The target is a bacterial nucleotidyltransferase.

Target sequence: MPLDLSSLHKALAALKELAEKAENDAVMGQLDETLRKGIRAGVILYFEFTYELCWKLLKCWLEANQAKGMMLGITHKELFRLGAEHGLIDDPERWWFFHECRNRTSHTYNLEIAEEVYDAAIEFIPYAETLYAGLEQRNS

Starting binder sequence: QSAKAVIKAAKKLLKSKDPSKKDLVFEFQRVARALKASFDSDDDDDFDDDDDDDDDDFDDELLDVLNRVKDKLIKMLS

Folding the sequences together gives this model.
Amino acid sequence: MPLDLSSLHKALAALKELAEKAENDAVMGQLDETLRKGIRAGVILYFEFTYELCWKLLKCWLEANQAKGMMLGITHKELFRLGAEHGLIDDPERWWFFHECRNRTSHTYNLEIAEEVYDAAIEFIPYAETLYAGLEQRNS
Amino acid sequence: QSAKAVIKAAKKLLKSKDPSKKDLVFEFQRVARALKASFDSDDDDDFDDDDDDDDDDFDDELLDVLNRVKDKLIKMLS
Repeated sequence: MPLDLSSLHKALAALKELAEKAENDAVMGQLDETLRKGIRAGVILYFEFTYELCWKLLKCWLEANQAKGMMLGITHKELFRLGAEHGLIDDPERWWFFHECRNRTSHTYNLEIAEEVYDAAIEFIPYAETLYAGLEQRNS
Repeated sequence: QSAKAVIKAAKKLLKSKDPSKKDLVFEFQRVARALKASFDSDDDDDFDDDDDDDDDDFDDELLDVLNRVKDKLIKMLS
């Protein structure tokens, strides 16, 4: 049964586009500090949303392709290991790291933590692309 | 503010002539917070709320508006 990947596709595209600007020193160098911080916060927020769509769609796919009841009460760590077993993700430990970064975003009180989450958001993009492509392939 | 109020304000900015970068960043963040709230059902109230379903507030319109504000901001950055 095909999954609806349209929201993930849109979110991932938006994350990539904003990240391209945020990673462009010439563009960012023309902005005052408030605007630079706002754009980087935007990358973090698109990461949060894209990450949520990724794990929820992975879970939906696995529920359709596993024995009944196996997915009940599954932790995020177990979800990522199972996703890797099916070839949908490559590095479940790094997906756990992204999970931890997402959980820290609503309680970021330290500039260094915000920078770590921003860097994680940039790193996340190819992981999300791999998952999207894997899910898309399985939608026949 | 409600998701409808956030969407309405963002659409008004998108139709305005000559929005500033600061206005676009402000509305972008406002829409993003509303979208995050729509899929994050955790509530910091001490009182019992029994509507904690983790997938019922996903809103394609909030995402669409967010992307449209982002597009306008990106265009102004080039």

All structures and binding effects described here are computed predictions, not laboratory measurements.

The first candidate carries R30L, in the binder's second helix. It would seem from the prediction that this leaves affinity where it was. Neither arginine nor leucine keeps a lasting contact with the target, and the starting binder remains the best design so far.

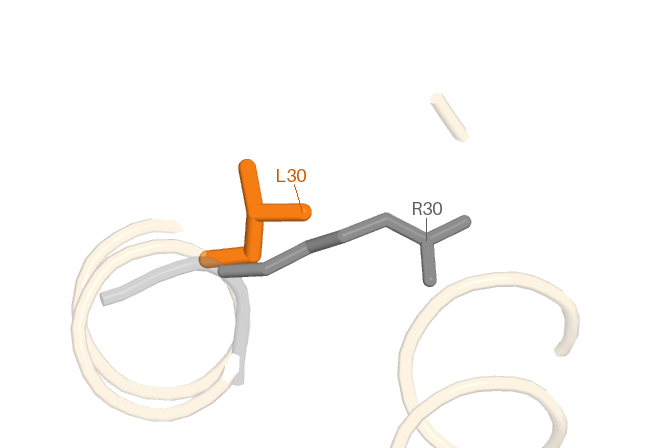
R30L, with no target residue near enough to draw; close-ups show the old side chain in gray, the new one in orange and target residues in blue. The close-ups each come from a single predicted structure, whose polar contacts are dashed; some don't hold up in repeat predictions, and the text doesn't count them.

On this prediction, K36L, in the same helix, would make binding no different. Lysine lies against the target's Glu48, forms a salt bridge with it and hydrogen-bonds to Thr105. Leucine gives up the polar bonds and rests on Glu48 and Phe49, apparently an even trade. It is not kept.

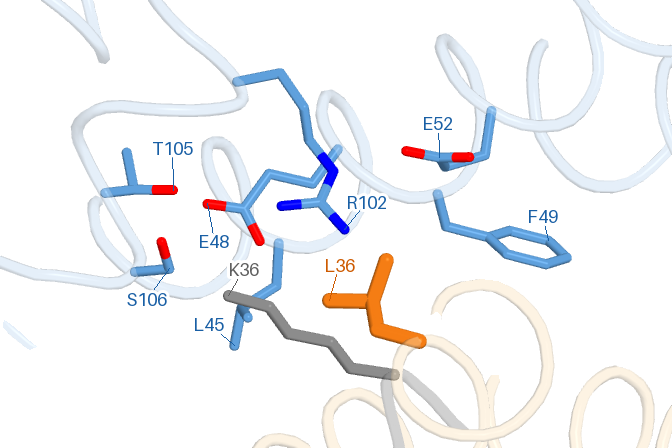
K36L with the target's Leu45, Glu48, Phe49, Glu52 and Arg102.

With A32G and F39M together, both in the second helix, the modelled complex is likely tighter than with the best design so far. Ala32 sits against the target's Leu45, which glycine only grazes. Met39 keeps the phenylalanine's contacts with the target's Phe49 and Glu52. A flexible methionine may fit there more easily, but neither mutation is tested alone. Both are carried forward.

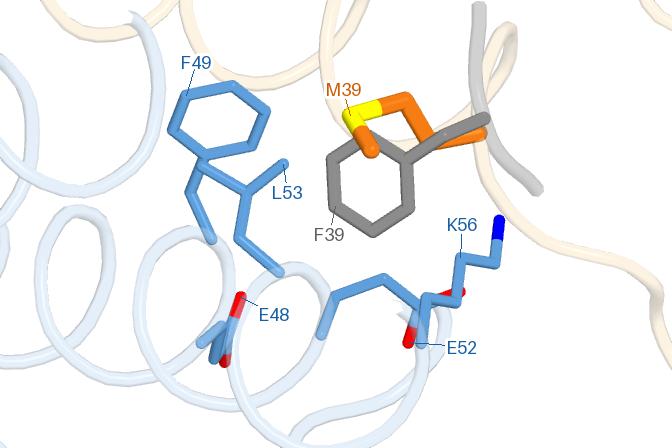
F39M with the target's Glu48, Phe49, Glu52, Leu53 and Lys56.

The D46N variant is predicted to bind about as tightly as the best design so far. This binder loop position holds no stable contact with the target, charged or neutral. A backbone hydrogen bond from the binder's Leu66 to the target's Tyr46 disappears at no evident cost. Asp46 stays.

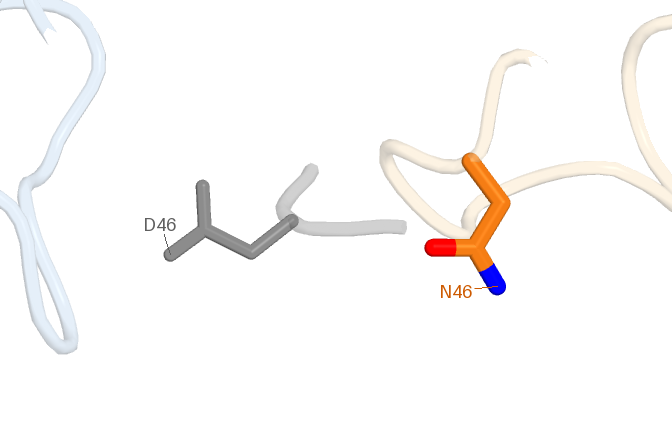
D46N, with the old binder laid onto the new pose and no target residue close enough to show.

No effect on affinity is expected from L35I, in the binder's second helix. Both side chains lean on the target's Phe49, so the ring seems to accept either hydrophobic shape. The leucine is retained.

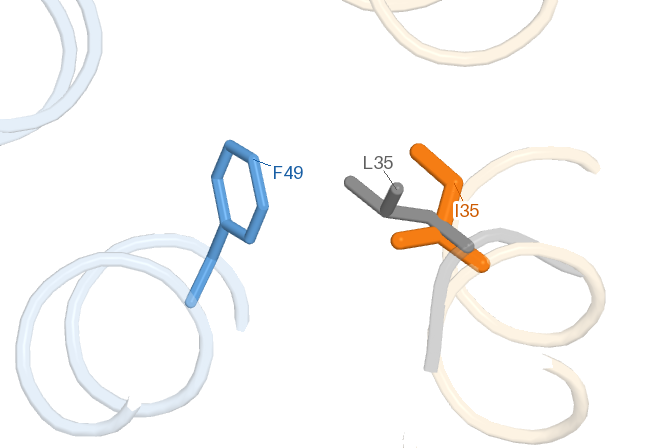
L35I beside the target's Phe49.

If D40R and L73Y go in together, the best design so far is predicted to remain the better binder. In the second helix, Asp40 forms a salt bridge with the target's Arg102, whereas arginine touches Ser106 and hydrogen-bonds to its backbone. In the third helix, Tyr73 keeps the leucine's contact with the target's Ile39 and reaches the target's Leu35, bonding to its backbone. The binder's Phe28 also leaves the target's Leu18. The lost charge pair could be the cost, but so could the bulkier ring, and both mutations are dropped.

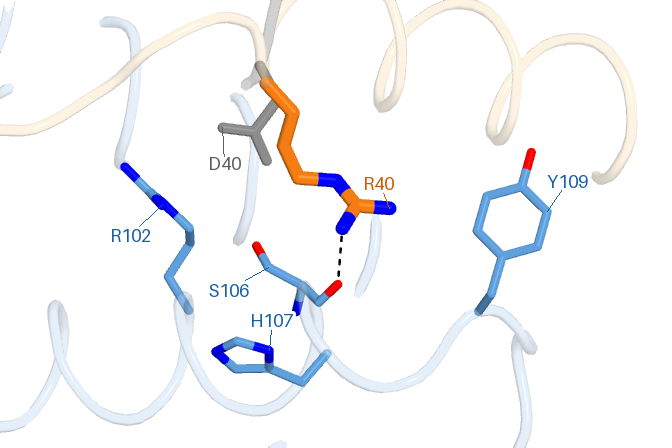
D40R with the target's Arg102, Ser106, His107 and Tyr109.

It would seem that L73R leaves predicted affinity far lower. Leucine rests on the target's Ile39, while the arginine variant cannot be placed on the target with confidence. A charge is plausibly unwelcome at this hydrophobic spot, though there are no reliable new contacts to confirm that. Leu73 stays.

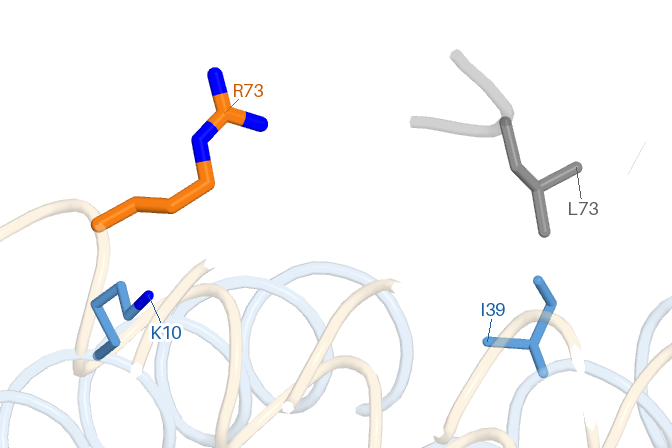
L73R laid onto the earlier design's pose, near the target's Lys10 and Ile39.

On this prediction, F28I, in the second helix, would make binding much stronger. Phenylalanine presses on the target's Leu18, Gly42 and Tyr46, while isoleucine merely brushes Gly42 and Leu45. Elsewhere, the binder's Lys22 gains contact with the target's Leu35, Lys36 hydrogen-bonds to Ser106 and Met39 reaches Leu53, although Leu66 loses its backbone bond to Tyr46. A smaller hydrophobic side chain may let the whole helix settle more closely. F28I joins A32G and F39M in the best design so far.

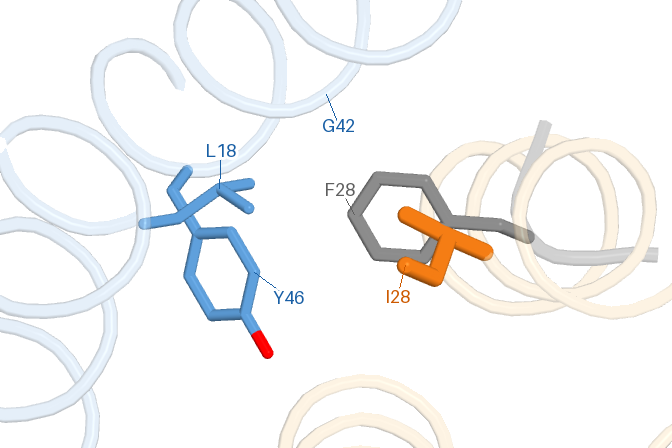
F28I with the target's Leu18, Gly42 and Tyr46.

With K22H, also in the second helix, the modelled complex is likely far looser. Lysine forms a salt bridge with the target's Asp32 and lies along its Leu35. The histidine variant yields no dependable binding arrangement. Losing the charge pair may contribute, though that need not explain so large a drop. Lys22 is kept.

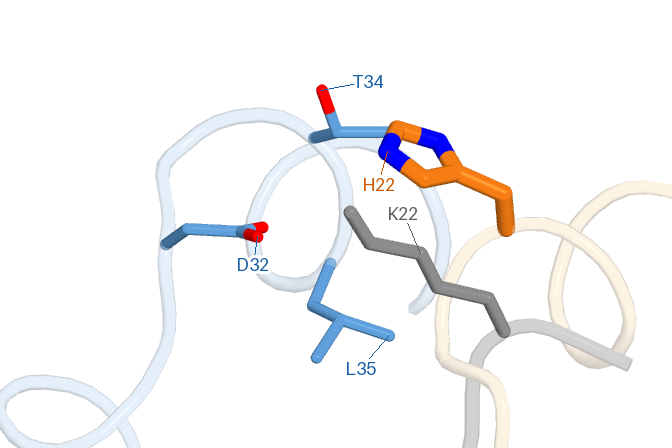
K22H laid onto the earlier design's pose, with the target's Asp32, Thr34 and Leu35.

The L63A variant is predicted to bind much less tightly than the best design so far. From the third helix, leucine nestles among the target's Ser7, Lys10, Ala11 and Phe49. Alanine loses Ala11, and the binder shifts. New contacts form with the target's Leu45, Ser106 and Leu53, but the binder's Lys22 loses its salt bridge, Lys36 its hydrogen bond and Met39 its hold on Phe49. The leucine's bulk probably helps seat the binder, and it stays.

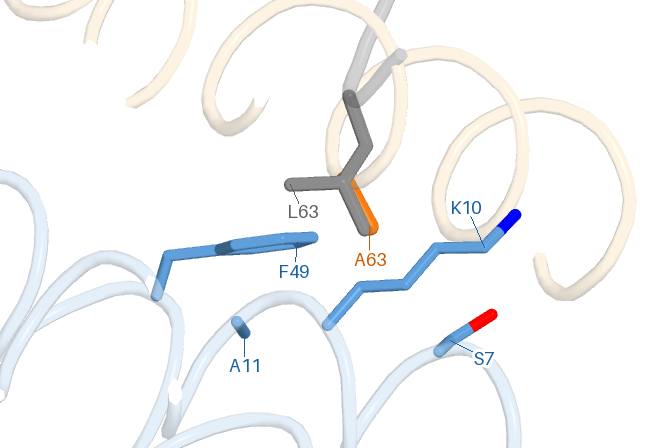
L63A with the target's Ser7, Lys10, Ala11 and Phe49.

No effect on affinity is expected from N67F and K70H together, both in the third helix. Asn67 hydrogen-bonds to the target's Tyr46, whereas phenylalanine lies on Lys10, Ala11 and Ala14. His70 keeps the lysine's contacts with Ala14 and Tyr46, and replaces its salt bridge to Glu17 with hydrogen bonds to Glu17 and Tyr46. The binder's Asp60 loses its bond to Ser7, and Leu63 comes off Ala11. Gains and losses seem to cancel, and neither mutation is kept.

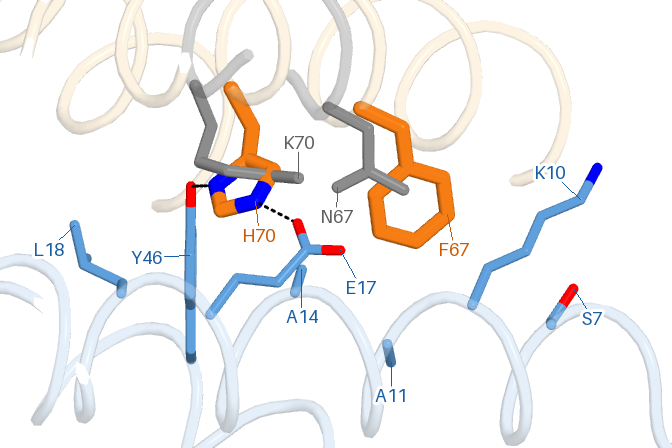
K70H and N67F with the target's Ser7, Lys10, Ala11, Ala14, Glu17 and Tyr46.

If K22H and N67F are combined, the best design so far is expected to bind better. His22 now has a defined position, touching the target's Thr34 and Leu35 and making a hydrogen bond to Asp32 in place of the salt bridge. Phe67 covers the target's Lys10, Ala11, Ala14 and Tyr46, but the asparagine's hydrogen bond is gone, as is that from the binder's Asp60 to Ser7. Either mutation could be responsible, and both are dropped.

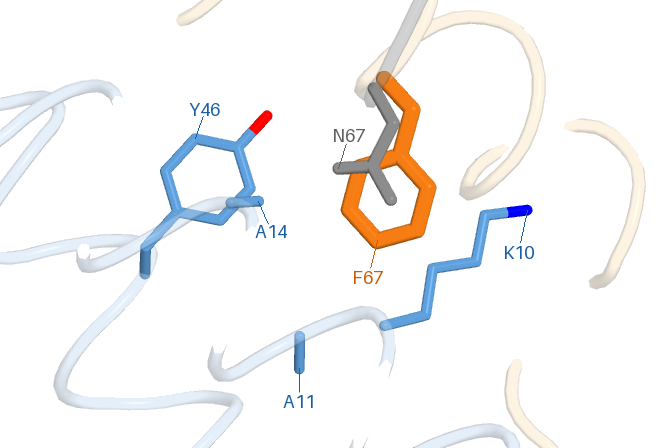
N67F with the target's Lys10, Ala11, Ala14 and Tyr46.

It would seem that K36L, now added to A32G, F39M and F28I, leaves predicted affinity higher. Here the lysine pairs with the target's Glu48 and bonds to Ser106, but also sits near the positive Arg102. Leucine removes that repulsion and lies across Leu45, Glu48 and Phe49, while the binder's Gln29 gains a hydrogen bond to the backbone of the target's Ala41. The same mutation was neutral in the starting binder, so the intervening changes may have positioned the helix to use it. K36L is carried forward.

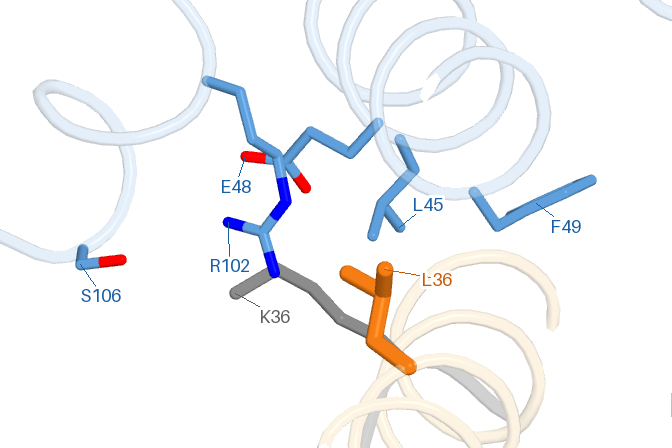
K36L with the target's Leu45, Glu48, Phe49, Arg102 and Ser106.

On this prediction, D42Y with N67F would make binding weaker. Position 42, in a binder loop, has no persistent target contact before or after. Phe67 spreads over the target's Lys10, Ala11, Ala14, Tyr46 and Phe49, but the binder's Asp60, Leu63 and Asp64 lose their links to Ser7, Ala11 and Lys10, respectively. The ring may be crowding its neighbors. Neither mutation is kept.

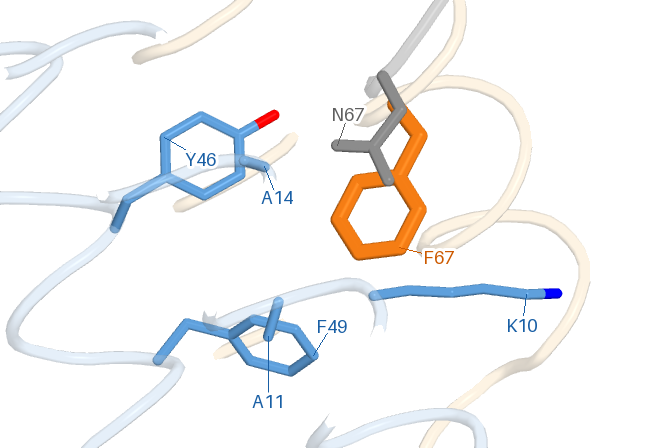
N67F with the target's Lys10, Ala11, Ala14, Tyr46 and Phe49.

With N67F alone, the modelled complex is likely looser than with the best design so far. The ring covers the same patch, again sacrificing the side-chain hydrogen bond to the target's Tyr46 and the contacts of the binder's Asp60 with Ser7 and Leu63 with Ala11. N67F thus carries a cost without D42Y. It broke even only alongside K70H, perhaps because histidine supplied a replacement bond to Tyr46. Asn67 stays.

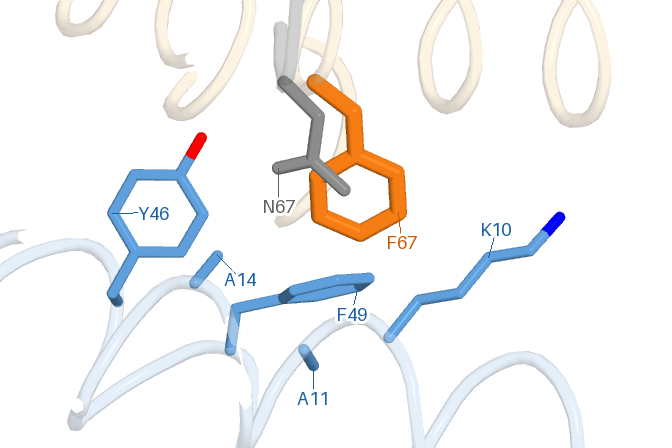
N67F on its own, among the target's Lys10, Ala11, Ala14, Tyr46 and Phe49.

The I28T variant is predicted to bind far less tightly. Isoleucine lightly touches the target's Gly42 and Leu45, while threonine keeps no regular contact. The binder's Lys22 also leaves Thr34, Leu63 leaves Ala11 and Asp64 loses its salt bridge to Lys10. The position seems to need a mid-sized hydrophobic side chain, with phenylalanine too large and threonine too small or polar. Ile28 is retained.

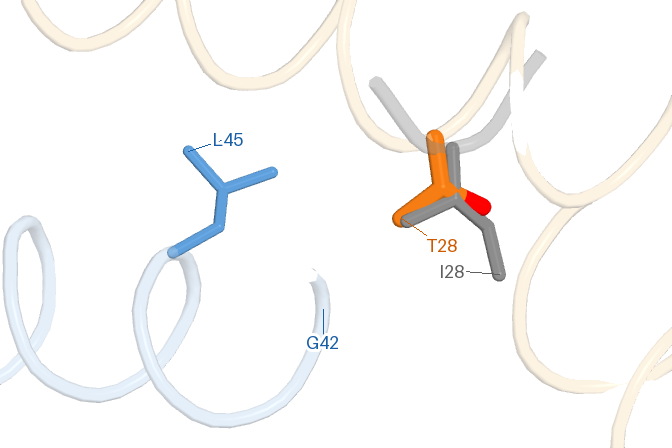
I28T with the target's Gly42 and Leu45.

No effect on affinity is expected from V25L, in the second helix. Valine sits on the target's Gly38, and leucine extends to its Leu35 and Ile39. However, the binder's Lys22 loses its salt bridge to Asp32 and Leu36 comes off Leu45, which may offset the gain. Val25 stays.

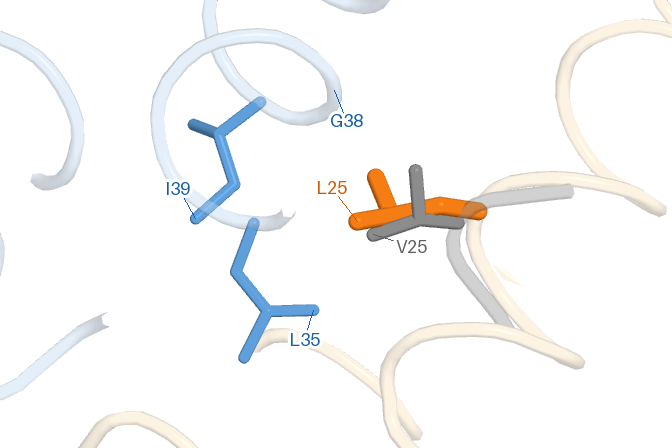
V25L with the target's Leu35, Gly38 and Ile39.

The best design overall carries F28I, A32G, K36L and F39M. It is predicted to bind far better than the starting binder, and its interface is modelled with confidence.

Final binder sequence: QSAKAVIKAAKKLLKSKDPSKKDLVFEIQRVGRALLASMDSDDDDDFDDDDDDDDDDFDDELLDVLNRVKDKLIKMLS

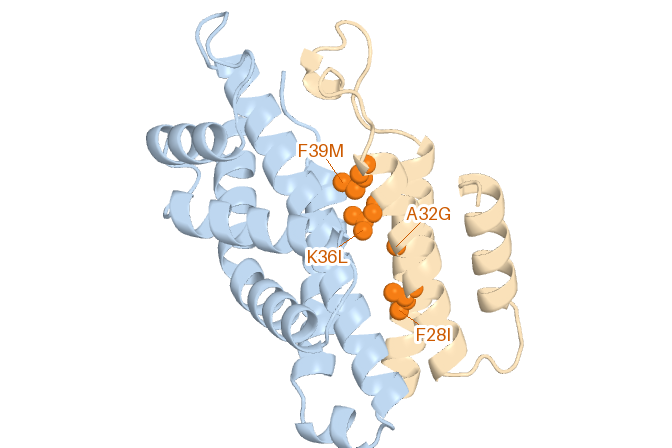
The whole final complex, with the target in pale blue, the binder in pale orange and the side chains that differ from the start as orange spheres.

The predictions favor a binder that lays mid-sized hydrophobic side chains along this target's helices. On the binder's second helix, that means isoleucine at 28 and, around the target's Phe49, leucine or isoleucine at 35, leucine at 36 and methionine at 39. Met39 was tested only with Gly32, and Leu36 helped only after the other changes. On the third helix, Leu63 appears to anchor the binder between the target's Ala11 and Phe49, and Leu73 suits the target's Ile39.

Around this core, the predictions favor keeping the binder's Lys22 for the target's Asp32 and Asn67 for Tyr46. Salt bridges from the binder's Asp40 to Arg102 and Lys70 to Glu17 also persist, though neither was tested alone. Changes at 30 and 46, which lack stable target contacts, offer no predicted gain. The models argue against phenylalanine or threonine at 28, histidine at 22, alanine at 63, arginine at 73 and phenylalanine at 67 while Lys70 remains. Wider contact from one side chain seems to bring little when it disturbs the fit of the others.